# Mutating a minibinder against 2-aminoethylphosphonate–pyruvate transaminase

Our target was 2-aminoethylphosphonate–pyruvate transaminase.

Target sequence: MLLLNPGPVTLTERVRNSLLQTDLCHRESEFFDLQEEARTRLVDLYGLDADEWQAVLMTGSGTAAVESMTAALVPQNGKLLVVENGVYGERISQIATQYGIAHESLKHDWMQAPDLAKIAERLDADKAFTHVAVIHHETTTGRLNDLQALGALCRERGLRLLVDGVSSFGAEAIDFADASLDAVAATANKCLHGVPGASFVLVRRAALAQAASRTYYLDLGRLARLQDQRNTPFTPSVHAYYALVEALRELADEGGWQARHARYAALAEQARAGLAERGIGSVLPPEQSSVVLRAYRLPDGVAYPQLHDALKARGFVIYAGQGGLSAELFRISTMGNIHAADIDRLLQGFSELTR

Starting binder: SDADLSPLERFRRFLRRKGGEDANDEEDLRLLFEFFEEEDRFLSDRSRRRLAEGRRWVLRKRLRRYRRRGGRSTRDFTERYLSQ

Predicted starting complex, target first:
Amino acid sequence: MLLLNPGPVTLTERVRNSLLQTDLCHRESEFFDLQEEARTRLVDLYGLDADEWQAVLMTGSGTAAVESMTAALVPQNGKLLVVENGVYGERISQIATQYGIAHESLKHDWMQAPDLAKIAERLDADKAFTHVAVIHHETTTGRLNDLQALGALCRERGLRLLVDGVSSFGAEAIDFADASLDAVAATANKCLHGVPGASFVLVRRAALAQAASRTYYLDLGRLARLQDQRNTPFTPSVHAYYALVEALRELADEGGWQARHARYAALAEQARAGLAERGIGSVLPPEQSSVVLRAYRLPDGVAYPQLHDALKARGFVIYAGQGGLSAELFRISTMGNIHAADIDRLLQGFSELTR
Amino acid sequence: SDADLSPLERFRRFLRRKGGEDANDEEDLRLLFEFFEEEDRFLSDRSRRRLAEGRRWVLRKRLRRYRRRGGRSTRDFTERYLSQ
């Protein structure tokens, strides 16, 4: 069974077997060595300066990391503009609402790229804004949002940028040299090819100086301080951290995020071209899409449950469109232990189904 | 016994055994990794040996950073690390 959903992913045996490593007490040196390796490899992945950036680990999902980032890095007297063009952009606003964070949702049609003029106009009309949040890879449609353009708007106005990188970190370019970028939230079980249960925030150390304490378990500032001192406040998911480290070693051995990006680009193009030959078009053109996941229009006369069940019978798990898009599109991600021959077999399944 | 010593105390004892108290920076790097090889000799399973490999990788990254920041002594780096 090959997973073509937007995560969790089909593991390699190397990463799967790492879950069988010896038990650790989270108060012993061997656990702190594991934690330090994970944090160091995450900072190293994009070549970051450890004096400027740190990786803060937590036991939880990607949403836990987004929640931790948002709740800590918008000051009590700050205001957040949330740029929304899909479900995951909207989730950032839902988090802000839940914690009573002063914010405004700037909504776009889900098929639309963020409107830079509209964003600039709204920021200029309300000088109370201190922060902007955006999803990098909006998996609702497969759109890769333009962080460089948003970063420029933030720099010009003295604003800080917070990024949900859950479905992009480790496979898409992220400009950490951008002076406005304060943090990227992400997780182990997407582009890194780890397992669920480990997530993290890459955070600029200077941004932590004003961190708010809105949460107990997900308090980013406290987690950061303790991890910098070889410590942990709570019992972590030790075996998920083992898998994270092994996945990071595997990624480095493959040539880092650039090699992962190129691998995904080749598989995504093979799938897109093969589906196009079968009359199945992508929702967005490739130049507007992430290499991580693409959305495709359902074939005429084929409902999603029928397509899903037919492909699952052939050993593939695909994913539905979200909300109102569930009747119109399906989604395929080629993350994980997926190869060109698997895409050929998938395309054979589409040929058999559509005829 | 060694079980009662801090990591730093064990390293200083190791240096005395090896005659390395006055080693230069190049020799100190070799002695540091030799110390960890000795500390790791009691590891009985593959998982703990892989963690030790990861620790050494982290130390190389941290030492490079220390030197970039103007750090002049591998011995000073080692003693600060082992004091944590």
């Amino acid at each position: 069974m090959l997973l073509l959903n937007p995560g969790p992913v089909t593991l390699t045996e190397r990463v799967r077997n790492s879950l069988l490593q010896t038990d650790l007490c989270h108060r012993e040196s061997e656990f702190f060595d594991l934690q330090e390796e994970a944090r160091t490899r995450l900072v190293d992945l994009y070549g970051l300066d450890a004096d400027e950036w740190q990786a803060v680990l937590m036991t939880g999902s990607g949403t836990a990391a987004v929640e931790s980032m948002t709740a800590a890095l918008v000051p009590q007297n700050g205001k957040l503009l949330v740029v929304e063009n899909g479900v995951y952009g909207e989730r950032i606003s839902q988090i802000a609402t839940q914690y009573g964070i002063a914010h405004e949702s700037l909504k776009h049609d889900w098929m639309q790229a963020p409107d830079l003029a509209k964003i600039a106009e709204r920021l200029d009309a309300d000088k109370a804004f201190t922060h902007v949040a955006v999803i990098h890879h909006e998996t609702t449609t497969g759109r890769l949002n333009d962080l460089q353009a948003l970063g420029a708007l933030c720099r010009e106005r003295g604003l800080r940028l917070l990024v949900d990188g859950v479905s992009s970190f480790g496979a898409e370019a992220i400009d950490f040299a951008d002076a406005s970028l304060d943090a990227v939230a992400a997780t182990a079980n997407k582009c890194l090819h780890g397992v669920p249960g480990a997530s993290f925030v890459l955070v600029r150390r200077a941004a932590l100086a004003q961190a708010a304490s809105r949460t107990y378990y997900l308090d980013l500032g406290r987690l950061a301080r303790l991890q910098d001192q070889r410590n942990t406040p709570f019992t972590p998911s030790v075996h998920a951290y083992y898998a994270l480290v092994e996945a990071l070693r595997e990624l480095a051995d493959e040539g880092g995020w650039q090699a992962r990006h190129a691998r995904y680009a080749a598989l995504a193009e093979q799938a897109r071209a093969g589906l196009a030959e079968r009359g199945i078009g992508s929702v967005l053109p490739p130049e507007q899409s992430s290499v991580v996941l693409r959305a495709y229009r359902l074939p005429d006369g084929v409902a999603y449950p029928q397509l899903h069940d037919a492909l699952k019978a052939r050993g593939f798990v695909i994913y539905a469109g979200q909300g109102g898009l569930s009747a119109e599109l399906f989604r395929i991600s080629t993350m994980g232990n997926i190869h060109a021959a698997d895409i050929d077999r998938l395309l054979q399944g589409f040929s058999e189904l559509t005829r | 016994s060694d079980a009662d010593l801090s990591p730093l105390e064990r390293f200083r004892r190791f240096l005395r055994r090896k005659g390395g108290e006055d080693a230069n920076d190049e020799e100190d790097l070799r002695l540091l990794f030799e110390f960890f090889e000795e500390e790791d000799r009691f590891l009985s399973d593959r998982s703990r040996r892989r963690l030790a490999e990861g620790r050494r990788w982290v130390l190389r990254k941290r030492l490079r950073r220390y030197r970039r920041r103007g750090g002049r002594s591998t011995r000073d780096f080692t003693e600060r690390y082992l004091s944590q």

Every structure and every effect on binding described here is a computed prediction, not a measurement.

## Step 1: R46P and Q84R

We begin with two binder mutations, R46P and Q84R, which together were predicted to strengthen binding. Position 46, in helix 3, had no lasting target contact as either arginine or proline. At the binder's C-terminus, Gln84 had rested against target Arg230. Arg84 kept that contact and added a salt bridge to target Glu36, although it also brought two positive charges together. Elsewhere, binder Arg48 formed a salt bridge with target Glu30, and binder Leu51 packed against the same glutamate.

The added charge pairing may have helped, but neither mutation was tested alone. Both were kept, and this design became the reference, our best so far and the basis for the next step.

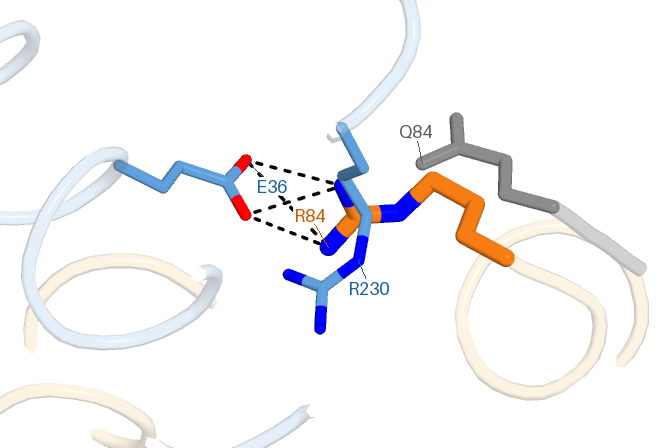
Q84R near target Glu36 and Arg230, with the old side chain in gray, the new one in orange and target residues in blue. These views use one predicted model apiece and draw its polar contacts as dashes; only those that persist from model to model count as bonds in the text.

## Step 2: L51K

With L51K, predicted affinity decreased sharply. Binder Leu51, in helix 3, had nestled against target Leu24, Glu30, Leu34 and Tyr242, a largely hydrophobic patch. With lysine there, no reliable bound arrangement emerged, so we cannot describe its contacts. Burying a charge is costly, which is a plausible explanation. The reference kept its leucine.

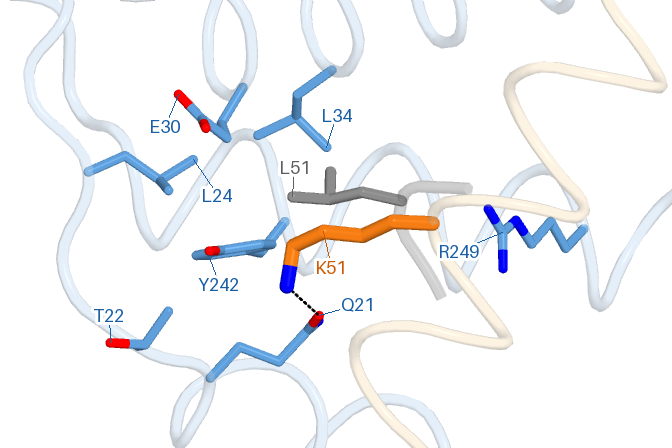
L51K with target Gln21, Thr22, Leu24, Glu30, Leu34, Tyr242 and Arg249.

## Step 3: V58N

The V58N variant was predicted to bind much more weakly. Further along helix 3, binder Val58 had packed against target Glu36 and Glu37. Asn58 only grazed those residues and Thr40, and binder Trp57 lost its contact with target Asp44.

Why would valine suit two glutamates? Their side chains have nonpolar stems, which valine can probably cover better than a polar amide can. The mutation was dropped.

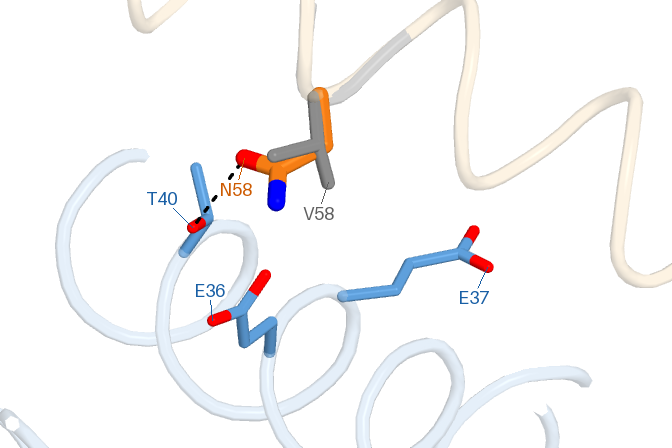
V58N beside target Glu36, Glu37 and Thr40.

## Step 4: R50K and R69Q

R50K and R69Q, both in helix 3, left predicted affinity essentially unchanged. Like the arginine before it, binder Lys50 made a salt bridge to target Glu246 and a backbone hydrogen bond to target Arg249. It remained near the positive charge of Arg249, but no longer near target Arg14. At binder position 69, packing and a salt bridge with target Asp51 gave way to a hydrogen bond.

Three other contacts disappeared: binder Val58 and Arg84 both let go of target Glu36, and binder Arg68 let go of target Asp49. Either these losses mattered little or reduced repulsion offset them. The reference stayed as it was.

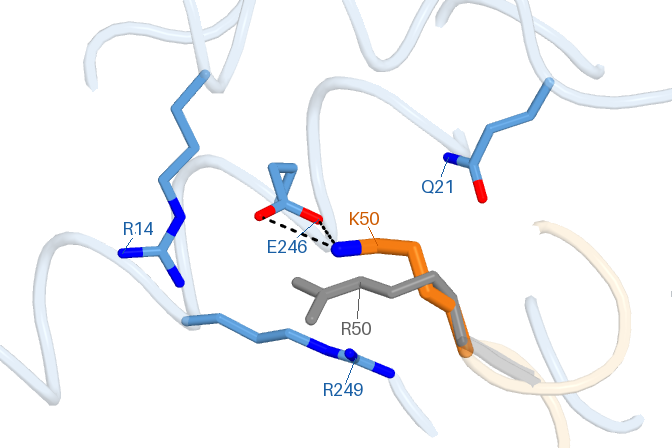
R50K among target Arg14, Gln21, Glu246 and Arg249.

## Step 5: L51E

L51E was predicted to weaken binding greatly. Leucine's packing against target Leu24, Glu30, Leu34 and Tyr242 again gave way to a complex that could not be modelled with confidence. Since both charge signs had now fared badly, the likely problem was replacing a hydrophobic side chain with any charged one. Leu51 stayed.

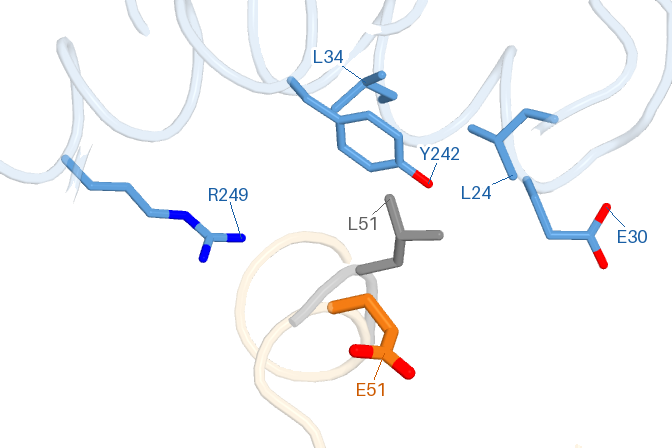
L51E with target Leu24, Glu30, Leu34, Tyr242 and Arg249.

## Step 6: S44P

Predicted affinity increased with S44P, in the loop before helix 3. Binder Ser44 had made no persistent contact, whereas Pro44 packed against target Thr22, and its neighbor Leu43 came to rest on target Glu30. In exchange, binder Ser47 left target Gln21, binder Arg48 lost its salt bridge to target Glu30, and binder Leu51 left target Leu24.

Proline offers a nonpolar ring and restricts the backbone, so it may have both supplied a contact and steadied the loop. This design became the reference.

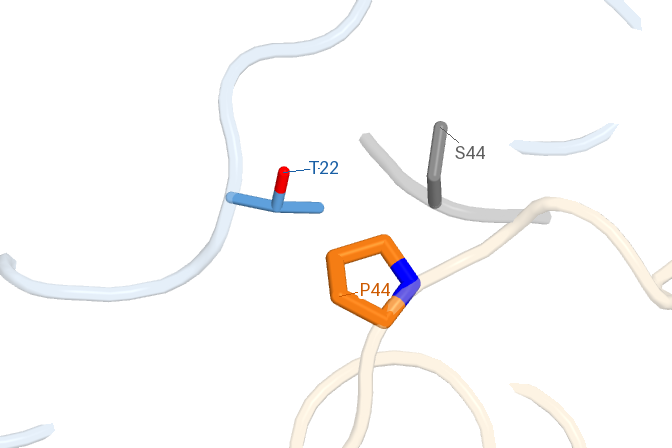
S44P beside target Thr22, with the old binder laid onto the new pose.

## Step 7: L63A

L63A, in helix 3, was predicted to weaken binding severely. Neither residue at this position held a target contact, yet the interface shifted. Binder Leu43, Pro44 and Arg84 stopped packing on target Glu30, Thr22 and Arg230, respectively, while binder Leu51 regained target Leu24, Glu30 and Tyr242. Perhaps Leu63 supported the binder's own fold, which the smaller alanine could not do. We keep the reference and move on.

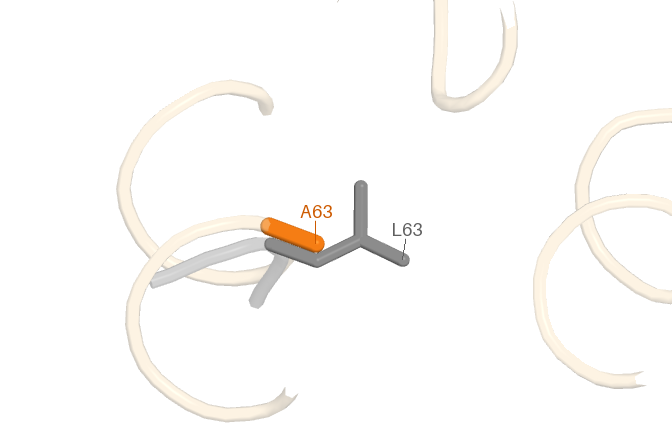
L63A, with no target residue close enough to be drawn.

## Step 8: F42K

The binder carrying F42K was predicted to bind more weakly. Position 42 had no steady contact before or after, but it shares a loop with binder Leu43 and Pro44, which lost target Glu30 and Thr22. Binder Ser47 regained target Gln21. The aromatic ring may have helped hold that loop in place, and the reference retained it.

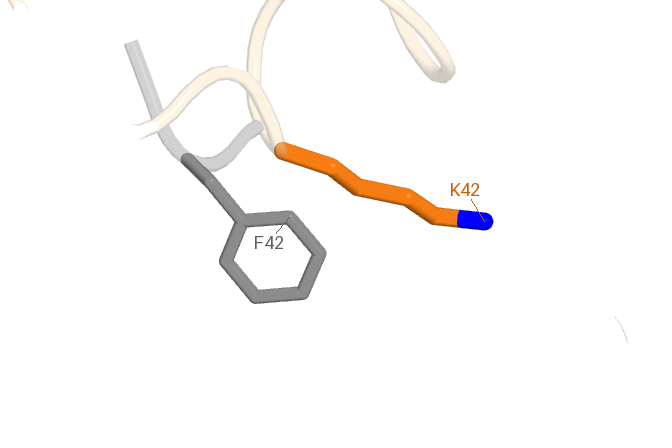
F42K, with the old binder laid onto the new pose and no target residue near enough to show.

## Step 9: R16E and F42K

When F42K was paired with R16E in helix 1, predicted affinity again decreased. Neither position engaged the target. The Leu43 and Pro44 contacts vanished once more, as did the salt bridge from binder Arg84 to target Glu36. Binder Arg50 gained packing on target Arg249, and binder Leu51 on target Leu24 and Glu30. F42K alone had behaved similarly, so there was no clear separate effect of R16E. Neither was kept.

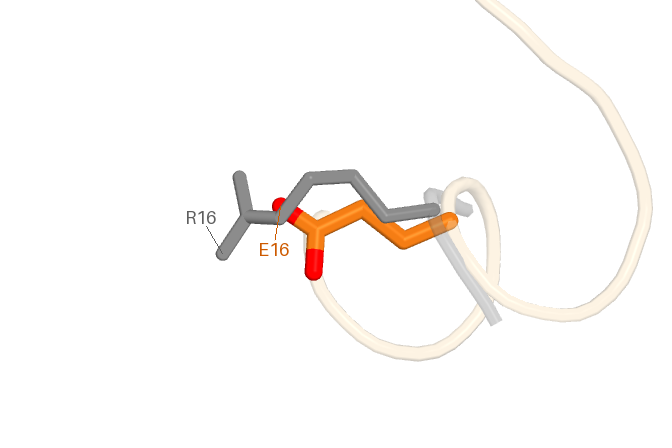
R16E, with the old binder laid onto the new pose and no target residue within drawing range.

## Step 10: L31A and E39T

Two mutations in helix 2, L31A and E39T, brought a large decrease in predicted affinity. Neither site had a lasting target contact in either form. Binder Leu43 and Pro44 lost their partners, and binder Val58 lost target Glu36. New packing by binder Leu51 on target Leu24 and Glu30, and by binder Arg69 on target Asp51, did not compensate. A smaller side chain at 31 or a poorer helix former at 39 could have disturbed the fold, but we cannot separate the two. Both were discarded.

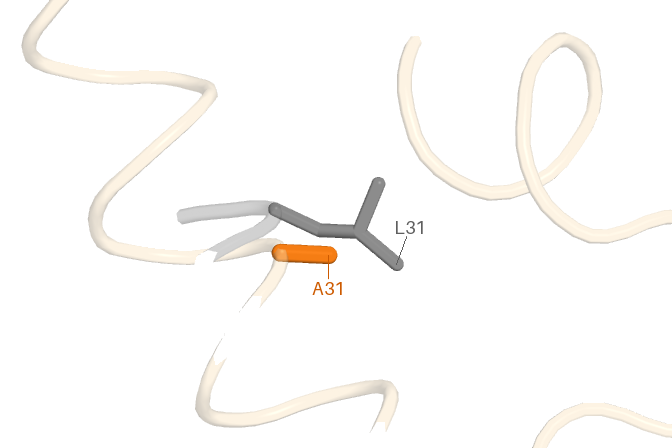
L31A, with the old binder laid onto the new pose and no target residue close enough to appear.

## Step 11: N24F and D28N

Next came N24F, in a loop, and D28N, in helix 2, and this pair was predicted to bind far more weakly. Both sites stayed out of steady contact with the target. The same Leu43, Pro44 and Val58 contacts were lost as in step 10, while binder Ser47 returned to target Gln21 and binder Arg48 to target Glu30. Asparagine and aspartate often stabilize the start of a helix, but the contacts do not reveal the cause here. The reference was unchanged.

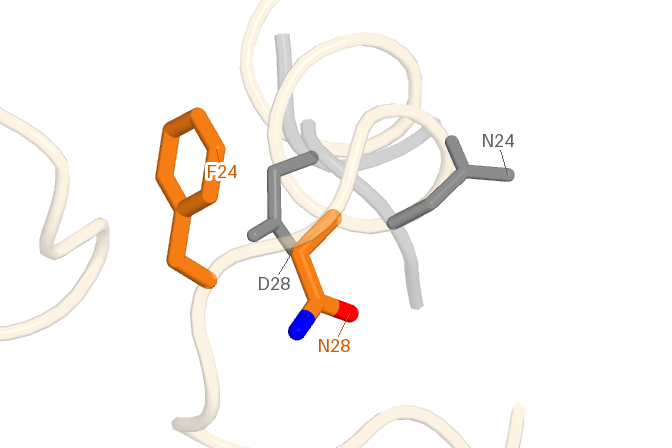
N24F and D28N, with the old binder laid onto the new pose and no target residue near enough to draw.

## Step 12: R60N

R60N made no appreciable difference to predicted affinity. Although position 60 lies in helix 3, neither arginine nor asparagine held on to the target, and the other contacts persisted. Belonging to the binding helix apparently did not make this side chain important. The reference kept Arg60.

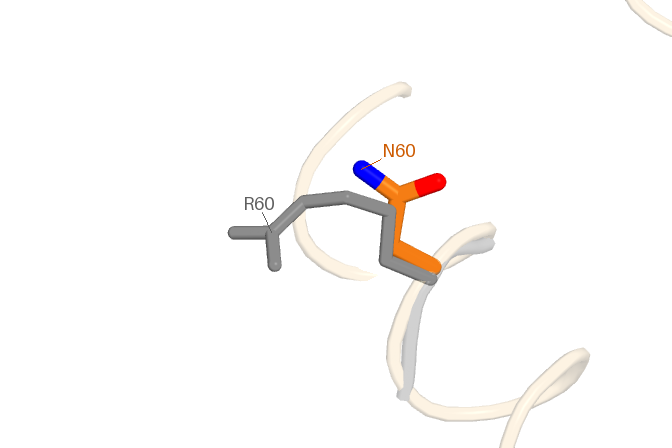
R60N, with no target residue close enough to show.

## Step 13: R80Q

With R80Q, in helix 4, the design was predicted to bind about as tightly as the reference. Neither side chain had a stable target partner, and nothing else changed at the interface. This charge seemed dispensable, but removing it offered no advantage, so the mutation was not adopted.

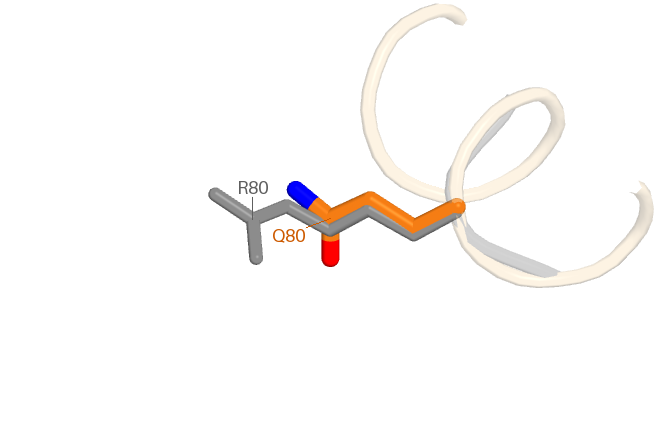
R80Q, with no target residue within drawing range.

## Step 14: L15Q and R67L

Together, L15Q in helix 1 and R67L in helix 3 were predicted to weaken binding. Neither position made a steady target contact. Binder Leu43 and Pro44 again disengaged, and binder Glu53 lost a salt bridge to target Arg249. Binder Arg50 gained packing on that arginine, and binder Leu51 on target Leu24 and Glu30. An indirect effect through the fold was plausible, though neither mutation could be singled out. Both were set aside.

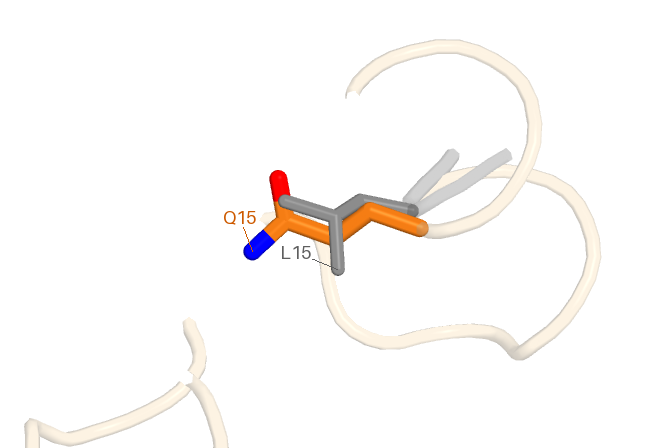
L15Q, with the old binder laid onto the new pose and no target residue near enough to appear.

## Step 15: L51A and W57Y

Predicted affinity decreased steeply with L51A and W57Y, both in helix 3. In the reference, binder Leu51 packed on target Leu34; alanine made no lasting contact. Binder Trp57 had lain across target Thr40, Arg41 and Asp44. Tyrosine kept the first two and hydrogen-bonded to the aspartate instead. Given steps 2 and 5, losing the leucine was the likelier cause, but the smaller aromatic ring may also have contributed. Neither mutation was retained.

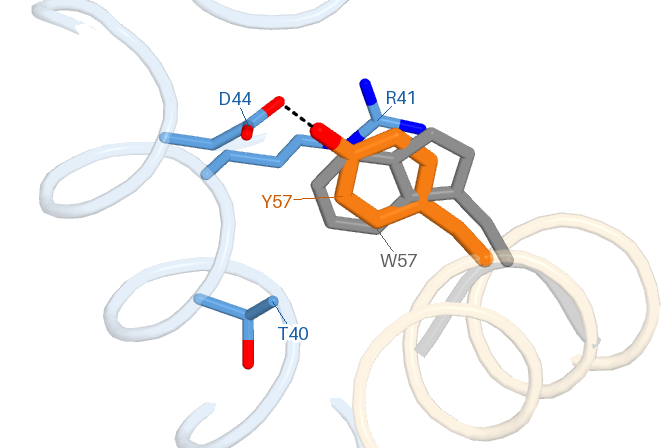
W57Y against target Thr40, Arg41 and Asp44.

## What this target wants from a binder

The best design was the reference from step 6, carrying S44P, R46P and Q84R. Its interface was modelled with confidence, and it was predicted to bind much more tightly than the starting binder.

Final binder: SDADLSPLERFRRFLRRKGGEDANDEEDLRLLFEFFEEEDRFLPDPSRRRLAEGRRWVLRKRLRRYRRRGGRSTRDFTERYLSR

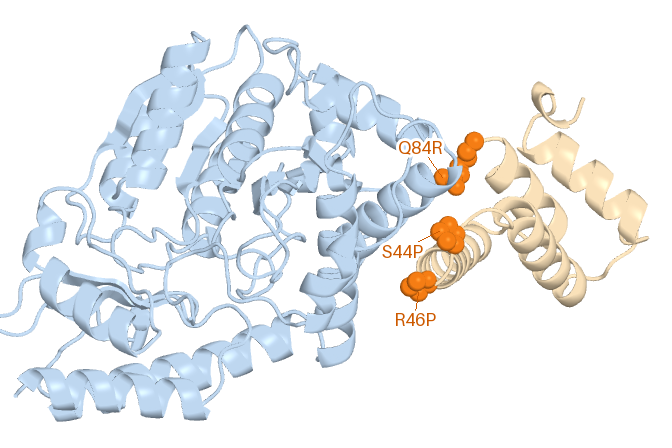
The whole final complex, with the target in pale blue, the binder in pale orange and side chains that differ from the start as orange spheres.

The predictions favor a helix that combines nonpolar packing with charge pairing. The clearest preferences were for leucine at binder position 51, against target Leu34, and valine at 58, against target Glu36 and Glu37. Binder Trp57 supplied a broad ring over target Thr40, Arg41 and Asp44, though it was never changed alone. In the preceding loop, proline was favored at 44, where it met target Thr22 alongside binder Ser47, while binder Leu43 covered target Glu30.

Positive side chains matched the target's acidic surface. Binder Arg50 paired with target Glu246, Arg55 with Asp33, Lys61 with Asp44, Arg62 and Arg84 with Glu36, and Arg65 and Arg69 with Asp51. Binder Glu53 provided the reverse pairing with target Arg249. Most of these bridges were not tested individually, and lysine at 50 together with glutamine at 69 was tolerated.

The predictions argue against a charge at binder position 51, a polar amide at 58, and casually replacing hydrophobic residues such as Phe42 and Leu63. Those two made no steady contact with the target, yet changing either weakened predicted binding, perhaps because they held the contacting residues in position.